Nanobody swaps against an S4 domain protein

Target, an RNA-binding S4 domain-containing protein from a Chitinophagaceae bacterium: MEKEKLRLDKYLWAIRLFKTRSQAGDACDNGKVKFNRENTKASRSVQVGDEYEVKTENKRWVIKVTGLLFKRVQYIDAIKFYTDITPPEELDRIQFQAAVFHTGKRMSKQGRPSKKDKRDLDSFMDI

Starting nanobody: DVQLQASGGGSVQAGGSLRLSCVASQNVFINTIVGWYRQVPGSQRERVALITADKTYYAGSVEGRFTISRDNAKNSIYLQMNNLKPEDSAVYYCRANFFQDYWGQGTQVTVSS

Predicted starting complex, target first:
Amino acid sequence: MEKEKLRLDKYLWAIRLFKTRSQAGDACDNGKVKFNRENTKASRSVQVGDEYEVKTENKRWVIKVTGLLFKRVQYIDAIKFYTDITPPEELDRIQFQAAVFHTGKRMSKQGRPSKKDKRDLDSFMDI
Amino acid sequence: DVQLQASGGGSVQAGGSLRLSCVASQNVFINTIVGWYRQVPGSQRERVALITADKTYYAGSVEGRFTISRDNAKNSIYLQMNNLKPEDSAVYYCRANFFQDYWGQGTQVTVSS
Repeated sequence: MEKEKLRLDKYLWAIRLFKTRSQAGDACDNGKVKFNRENTKASRSVQVGDEYEVKTENKRWVIKVTGLLFKRVQYIDAIKFYTDITPPEELDRIQFQAAVFHTGKRMSKQGRPSKKDKRDLDSFMDI
Repeated sequence: DVQLQASGGGSVQAGGSLRLSCVASQNVFINTIVGWYRQVPGSQRERVALITADKTYYAGSVEGRFTISRDNAKNSIYLQMNNLKPEDSAVYYCRANFFQDYWGQGTQVTVSS
């Protein structure tokens, strides 16, 4: 009754942005989670309306909390507790990286070593 | 397991219209980022239209001609394409990005002069 506080690491794990609560906590401790563009602690109390920047392995999320979630649920239910407000430029970055990786493998089918092709693609992506 | 199925492509003359549909096997378009992309052979997929929580984005080449919409009750997103040009010919892919990046199988749009 006195406000059950929802820790940020628990919330991020519950909505499935991280596979384990420990990974969510590590992300906070390693500066991969920001509130108001500043690093934030795993123990921060989550509130509806909070906006977080969350860097996961494959995506730099921006989310808005729409509901408090204290237990891990399936993906289809998890999406009811946040709104994904990630800028479209990040979606473009994700798509471009996947396409470049796929193109590298297709380039290697032309008889060139795939390891070397990957290195060339990494140089190209720096542009 | 999430599956996206795109449809509605076809052949039309320049100036014509088509409506693309993408249905999801589960209600995954709510609160997620969804959109349409297109690809011409030998090129990267390019973003055509995207819906985020509160904004809709269009590529400049289609703005004013294409309209993206979302119907959560039908687990569907749509792309209304008006005043089609030969340059719009491509395979069109729907996308949903939430836990993973999900793509439809594509639907061919061919616009002839």

The site ran mainly from target Tyr75 to Phe96, covering a helix, a short strand, a loop and another helix, with Lys59 and Trp61 nearby. Numbering is sequential along each chain, not by an antibody scheme. All structures and changes in binding were predicted, and none was measured.

The first mutant combined L50F and Y57I in CDR2, where both old residues rested on target Pro88. Relative to the starting design, it was predicted to be a far poorer binder. Both replacements still met Pro88, but the pose shifted and binder Tyr37 gained a hydrogen bond to target Asp92. A ring at position 50 may have fitted awkwardly.

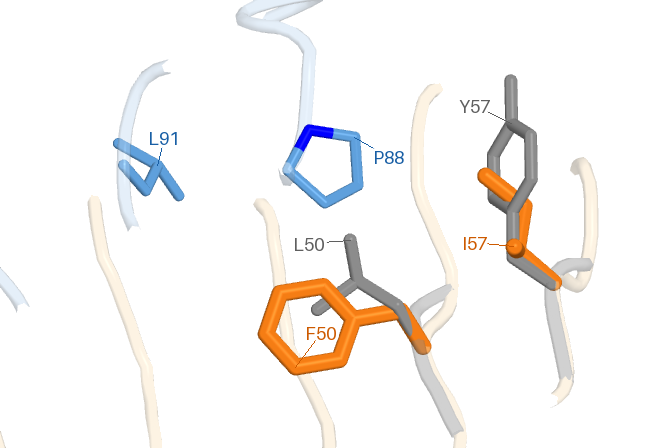
L50F and Y57I near target Pro88 and Leu91, with the old binder overlaid on the new pose, old side chains gray, new ones orange and target residues blue. In every panel, a dashed line is a polar contact in that particular model; the discussion ignores those that don't recur across predictions.

Next came L50Y and F98V. Leu50 lay against target Pro88, and Phe98 in CDR3 against target Tyr75. With these introduced, predicted affinity fell. Tyr50 kept its contact, while Val98 only grazed target Lys59, Trp61, Tyr75 and Ile79. Lost aromatic packing or extra bulk at 50 could have been responsible.

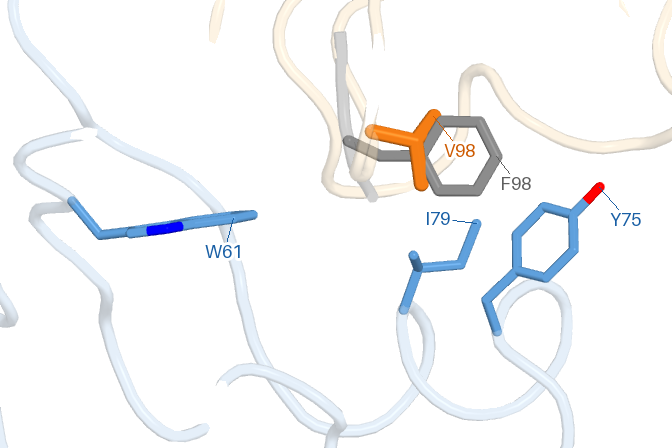
F98V beside target Trp61, Tyr75 and Ile79.

V28I lengthened a CDR1 residue that had no lasting target contact. In this variant, modelled recognition was about equal to the incumbent's. Ile28 reached target Ile76 while binder Gln44 left target Phe96, apparently for no net benefit, and the swap was not kept.

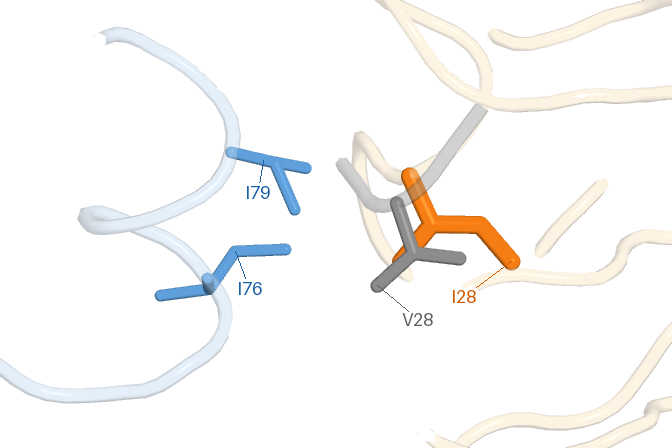
V28I beside target Ile76 and Ile79.

N31M and N97Y replaced two hydrogen-bonding residues: Asn31 in CDR1 bonded to the backbone of target Ile79, and Asn97 in CDR3 to target Lys59. The pair was expected to weaken binding. In a shifted pose, Met31 lay on target Ile79 and Tyr97 on target Lys59, Leu91 and Ile94. Packing seemed a poor substitute for the lost bonds.

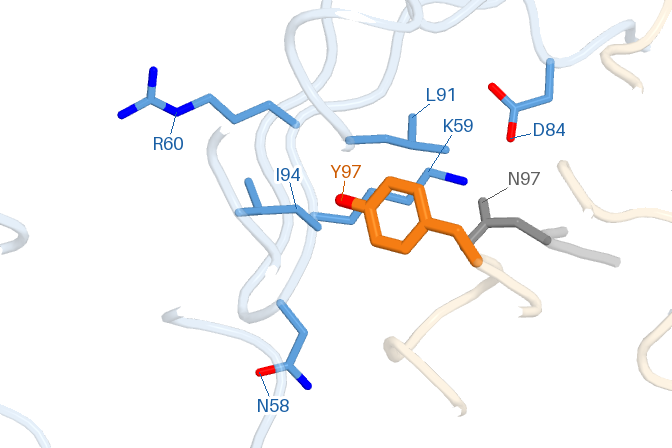
N97Y among target Lys59, Asp84, Leu91 and Ile94.

I30F and Y57I altered residues that touched target Ile79 and Pro88, respectively. Here computed binding stayed about where it was, and neither swap was kept. Both contacts persisted, suggesting tolerant positions and pointing to L50F as the likelier problem in the first mutant.

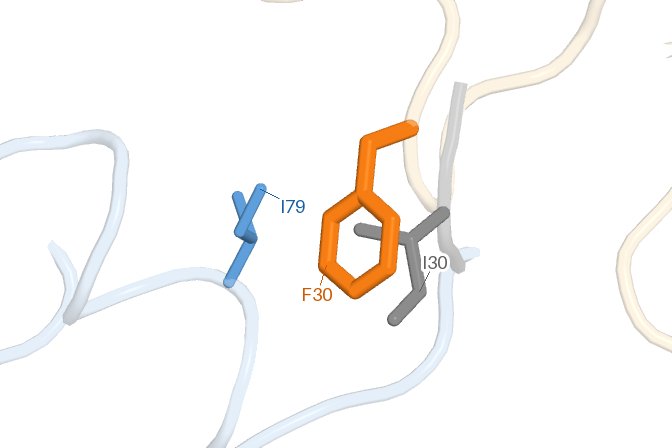
I30F beside target Ile79.

T32Y came with R95Q. Thr32 in CDR1 had no consistent partner, whereas Arg95 in CDR3 lay along target Leu91 and hydrogen-bonded to its backbone. Against the incumbent, this made a far poorer predicted binder. Tyr32 reached target Ile79, but the new glutamine disengaged, and binder Arg45 lost its backbone bond to target Gln95. Losing arginine's reach was a plausible cause.

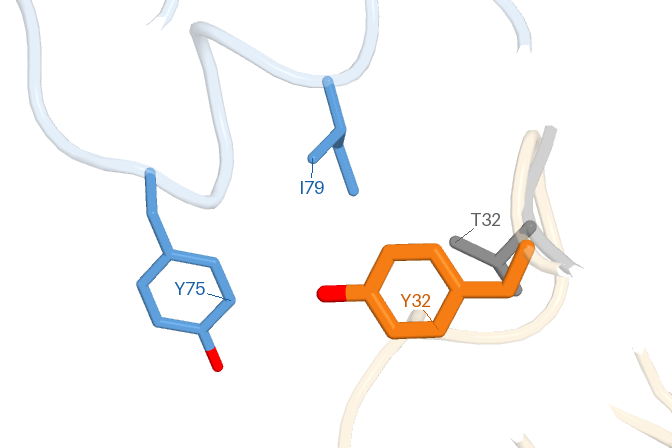
T32Y beside target Tyr75 and Ile79.

Y57H changed the ring resting on target Pro88. With it introduced, predicted affinity held steady, and the starting design remained the incumbent. Histidine covered the same proline, so tyrosine's hydroxyl appeared dispensable.

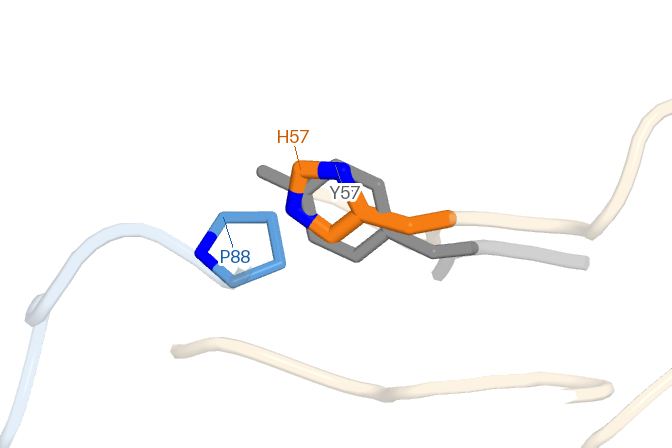
Y57H beside target Pro88.

I33K was paired with F98Y. Ile33 in CDR1 sat against target Asp84, Thr86 and Leu91, and Phe98 against target Tyr75. In this variant, modelled recognition was poorer than the incumbent's. Yet Lys33 formed a salt bridge with Asp84 and bonded to the backbone of Asp84 and Thr86, while Tyr98 kept its packing and added a backbone bond to target Lys59. The contacts did not explain the loss, though stripping water from lysine may have been costly.

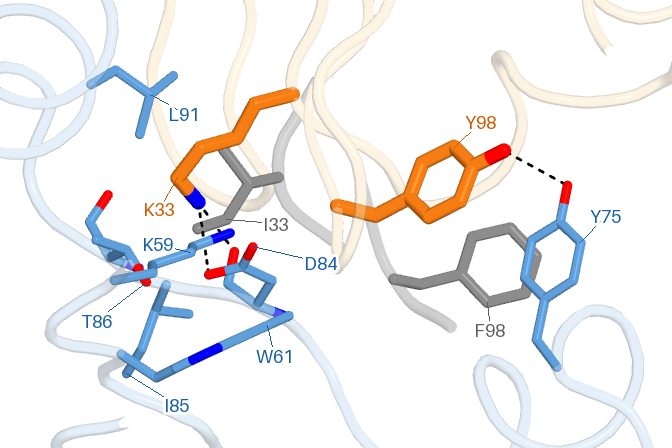
I33K and F98Y with target Lys59, Tyr75, Asp84, Thr86 and Leu91.

I33W and Q100G changed that same isoleucine and a CDR3 glutamine with no regular target contact. Together they were expected to improve binding, and the mutant became the incumbent. Trp33 spread over target Asp84, Ile85, Thr86, Pro88 and Leu91, bonding to the backbone of Asp84 and Thr86. The pose shifted, and binder Asn31 gained bonds to target Tyr82 and Thr83. Broader packing or a more flexible CDR3 could have helped.

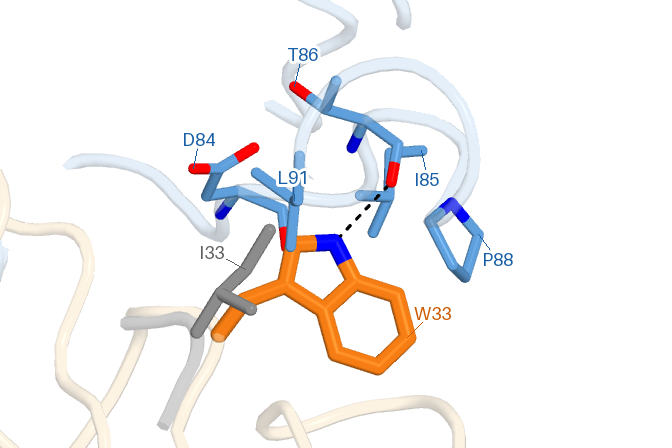
I33W against target Asp84, Ile85, Thr86, Pro88 and Leu91.

N31R and A53V followed. Asn31 now bonded to target Ile79, Tyr82, Thr83 and Asp84, and Ala53 in CDR2 touched Thr83. For this pair, computed binding got much worse. Arg31 reached target Lys80 but lost the bonds to the Ile79 and Tyr82 backbone, and Val53 only brushed Thr83. Larger side chains probably fitted poorly so close to the strand.

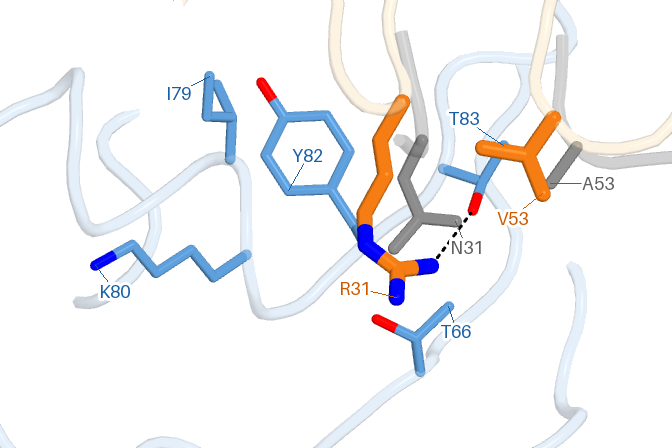
N31R and A53V near target Ile79, Lys80, Tyr82 and Thr83.

V28I returned alongside A53G. Val28 skimmed target Ile76 and Ile79, while Ala53 rested on target Thr83. Relative to the incumbent, the pair made a better predicted binder, and both were kept. Ile28 and Gly53 made only glancing contact, and binder Asp54 lost a salt bridge to target Lys64, so the contacts offered no clear explanation. V28I had been neutral earlier, hinting at a role for glycine, but in a different background.

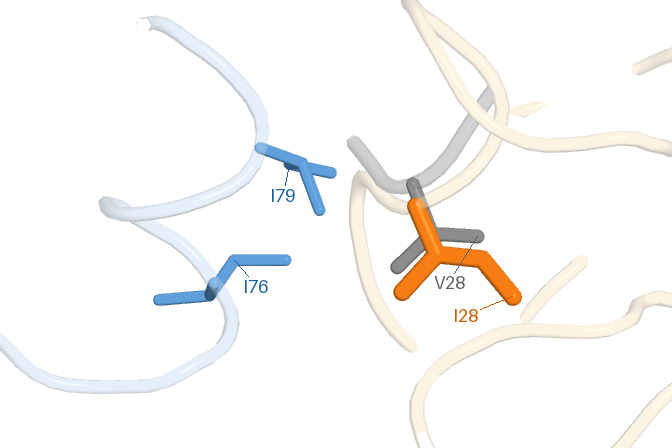
V28I near target Ile76 and Ile79.

W33I was combined with T52Q. Trp33 covered the target loop around Thr86, and Thr52 in CDR2 bonded to the backbone of target Asp84. With both introduced, predicted affinity fell. Ile33 packed less widely and made no backbone bonds, while Gln52 bonded to target Ile85 and Thr86 instead. Either swap could have disturbed the fit along this loop.

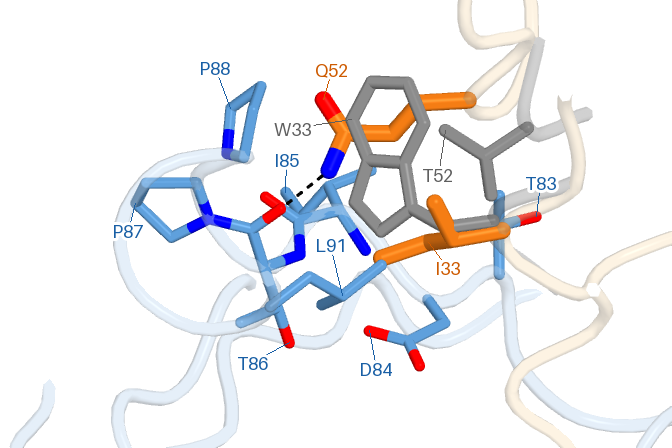
W33I and T52Q along target Asp84, Ile85, Thr86, Pro88 and Leu91.

F99R replaced a CDR3 ring nestled among target Arg16, Leu17, Trp61 and Tyr75. In this variant, modelled recognition was poorer than the incumbent's. Arg99 retained only Tyr75. A largely hydrophobic patch bordered by an arginine probably suited phenylalanine better than another positive charge.

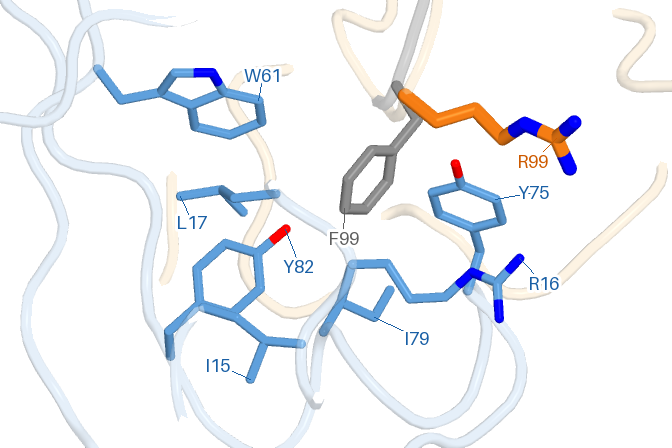
F99R among target Arg16, Leu17, Trp61 and Tyr75.

I28L and D101N changed two lightly engaged residues, Ile28 near target Ile76 and Ile79, and Asp101 in CDR3 near target Ile94 and Gln95. They were expected to weaken binding greatly. Asn101 gained a bond to the Gln95 backbone, but Leu28 lost contact, binder Phe99 left target Arg16 and Leu17, and binder Arg47 lost a salt bridge to target Glu89. The damage may therefore have been indirect.

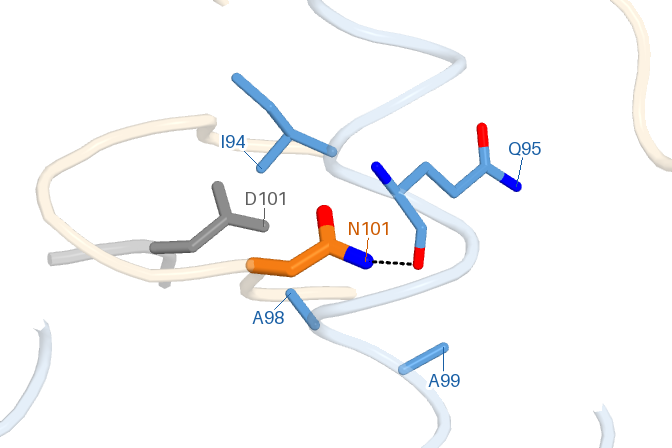
D101N beside target Ile94 and Gln95.

N31D and N97D put negative charges where Asn31 bonded along the target strand and Asn97 to target Lys59. This time computed binding got far worse. The pose shifted, and Asp31 lost the bonds to the backbone of target Ile79 and Tyr82, plausibly because aspartate lacks the amide's hydrogen-bond donor. Asp97 formed a salt bridge with Lys59 but sat near target Asp84, a likely source of repulsion.

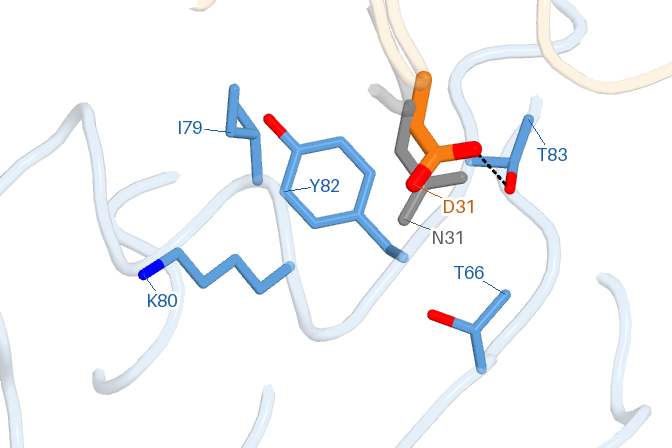
N31D near target Ile79, Tyr82 and Thr83.

W33P alone replaced the tryptophan that spanned the target loop and bonded to its backbone. The swap made a better predicted binder than the incumbent and was kept. Pro33 touched only target Asp84 and Leu91, but binder Leu50 now reached Leu91 and binder Thr52 gained a bond to the backbone of target Thr86. A compact, rigid residue may have let its neighbours settle closer.

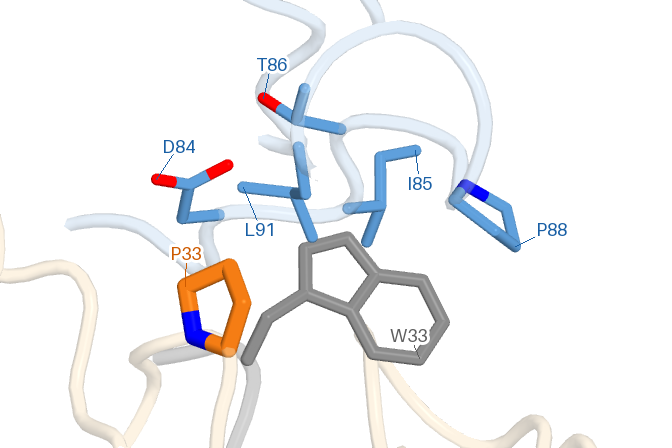
W33P against target Asp84, Ile85, Thr86, Pro88 and Leu91.

I30L and P33R changed the isoleucine on target Ile79 and the proline on target Asp84 and Leu91. With these introduced, predicted affinity fell sharply. Leu30 lost its contact. Arg33 bonded to the backbone of target Thr86, but the contacts just gained by binder Leu50 and Thr52 disappeared. Lost packing at 30 and a long, charged side chain at 33 were both plausible causes.

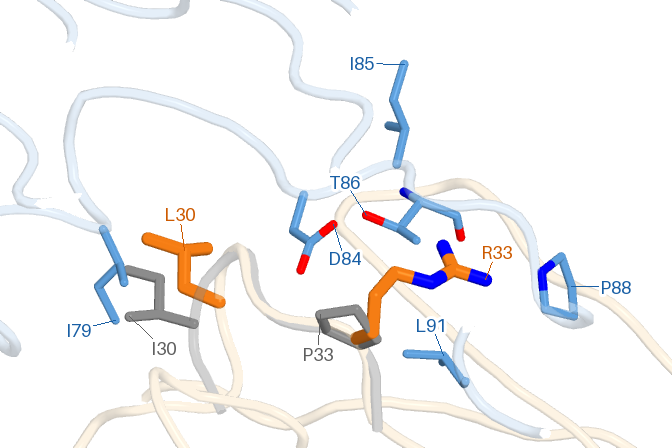
P33R and I30L with target Ile79, Asp84, Ile85, Thr86 and Leu91.

The best design was the W33P mutant, which differed from the start by V28I, I33P, A53G and Q100G. It was predicted to bind far better than the start, and its interface was modelled with confidence.

Final sequence: DVQLQASGGGSVQAGGSLRLSCVASQNIFINTPVGWYRQVPGSQRERVALITGDKTYYAGSVEGRFTISRDNAKNSIYLQMNNLKPEDSAVYYCRANFFGDYWGQGTQVTVSS

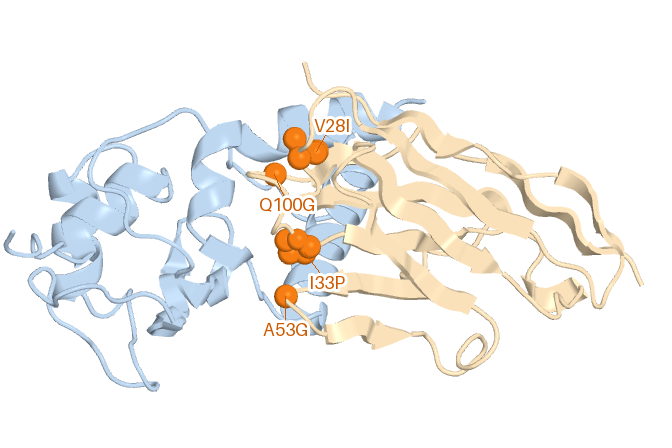
The final complex, with the target pale blue, the binder pale orange and side chains that differ from the start as orange spheres.

Overall, the predictions favored a binder that hydrogen-bonded to the target's exposed backbone: Asn31 to target Ile79 and Asp84, Thr52 to target Asp84 through Thr86, and Arg95 to target Leu91. Neutral Asn97 suited target Lys59, while framework Arg45 and Arg47 held target Gln95 and Asp92. Around these they favored hydrophobic packing, with Ile30 on target Ile79, Leu50 on target Pro88 and Leu91, and Phe98 and Phe99 around target Tyr75. Compact proline did best at binder position 33, glycine was compatible with 53, and 57 accepted several side chains.

The predictions disfavored mutants with positive charge at binder positions 33 or 99, aromatic rings at 50, acidic or bulky replacements for Asn31 and Asn97, a shortened Arg95, or I28L with D101N. Apart from F99R, these warnings came from paired swaps, so the cost of each alone remained uncertain.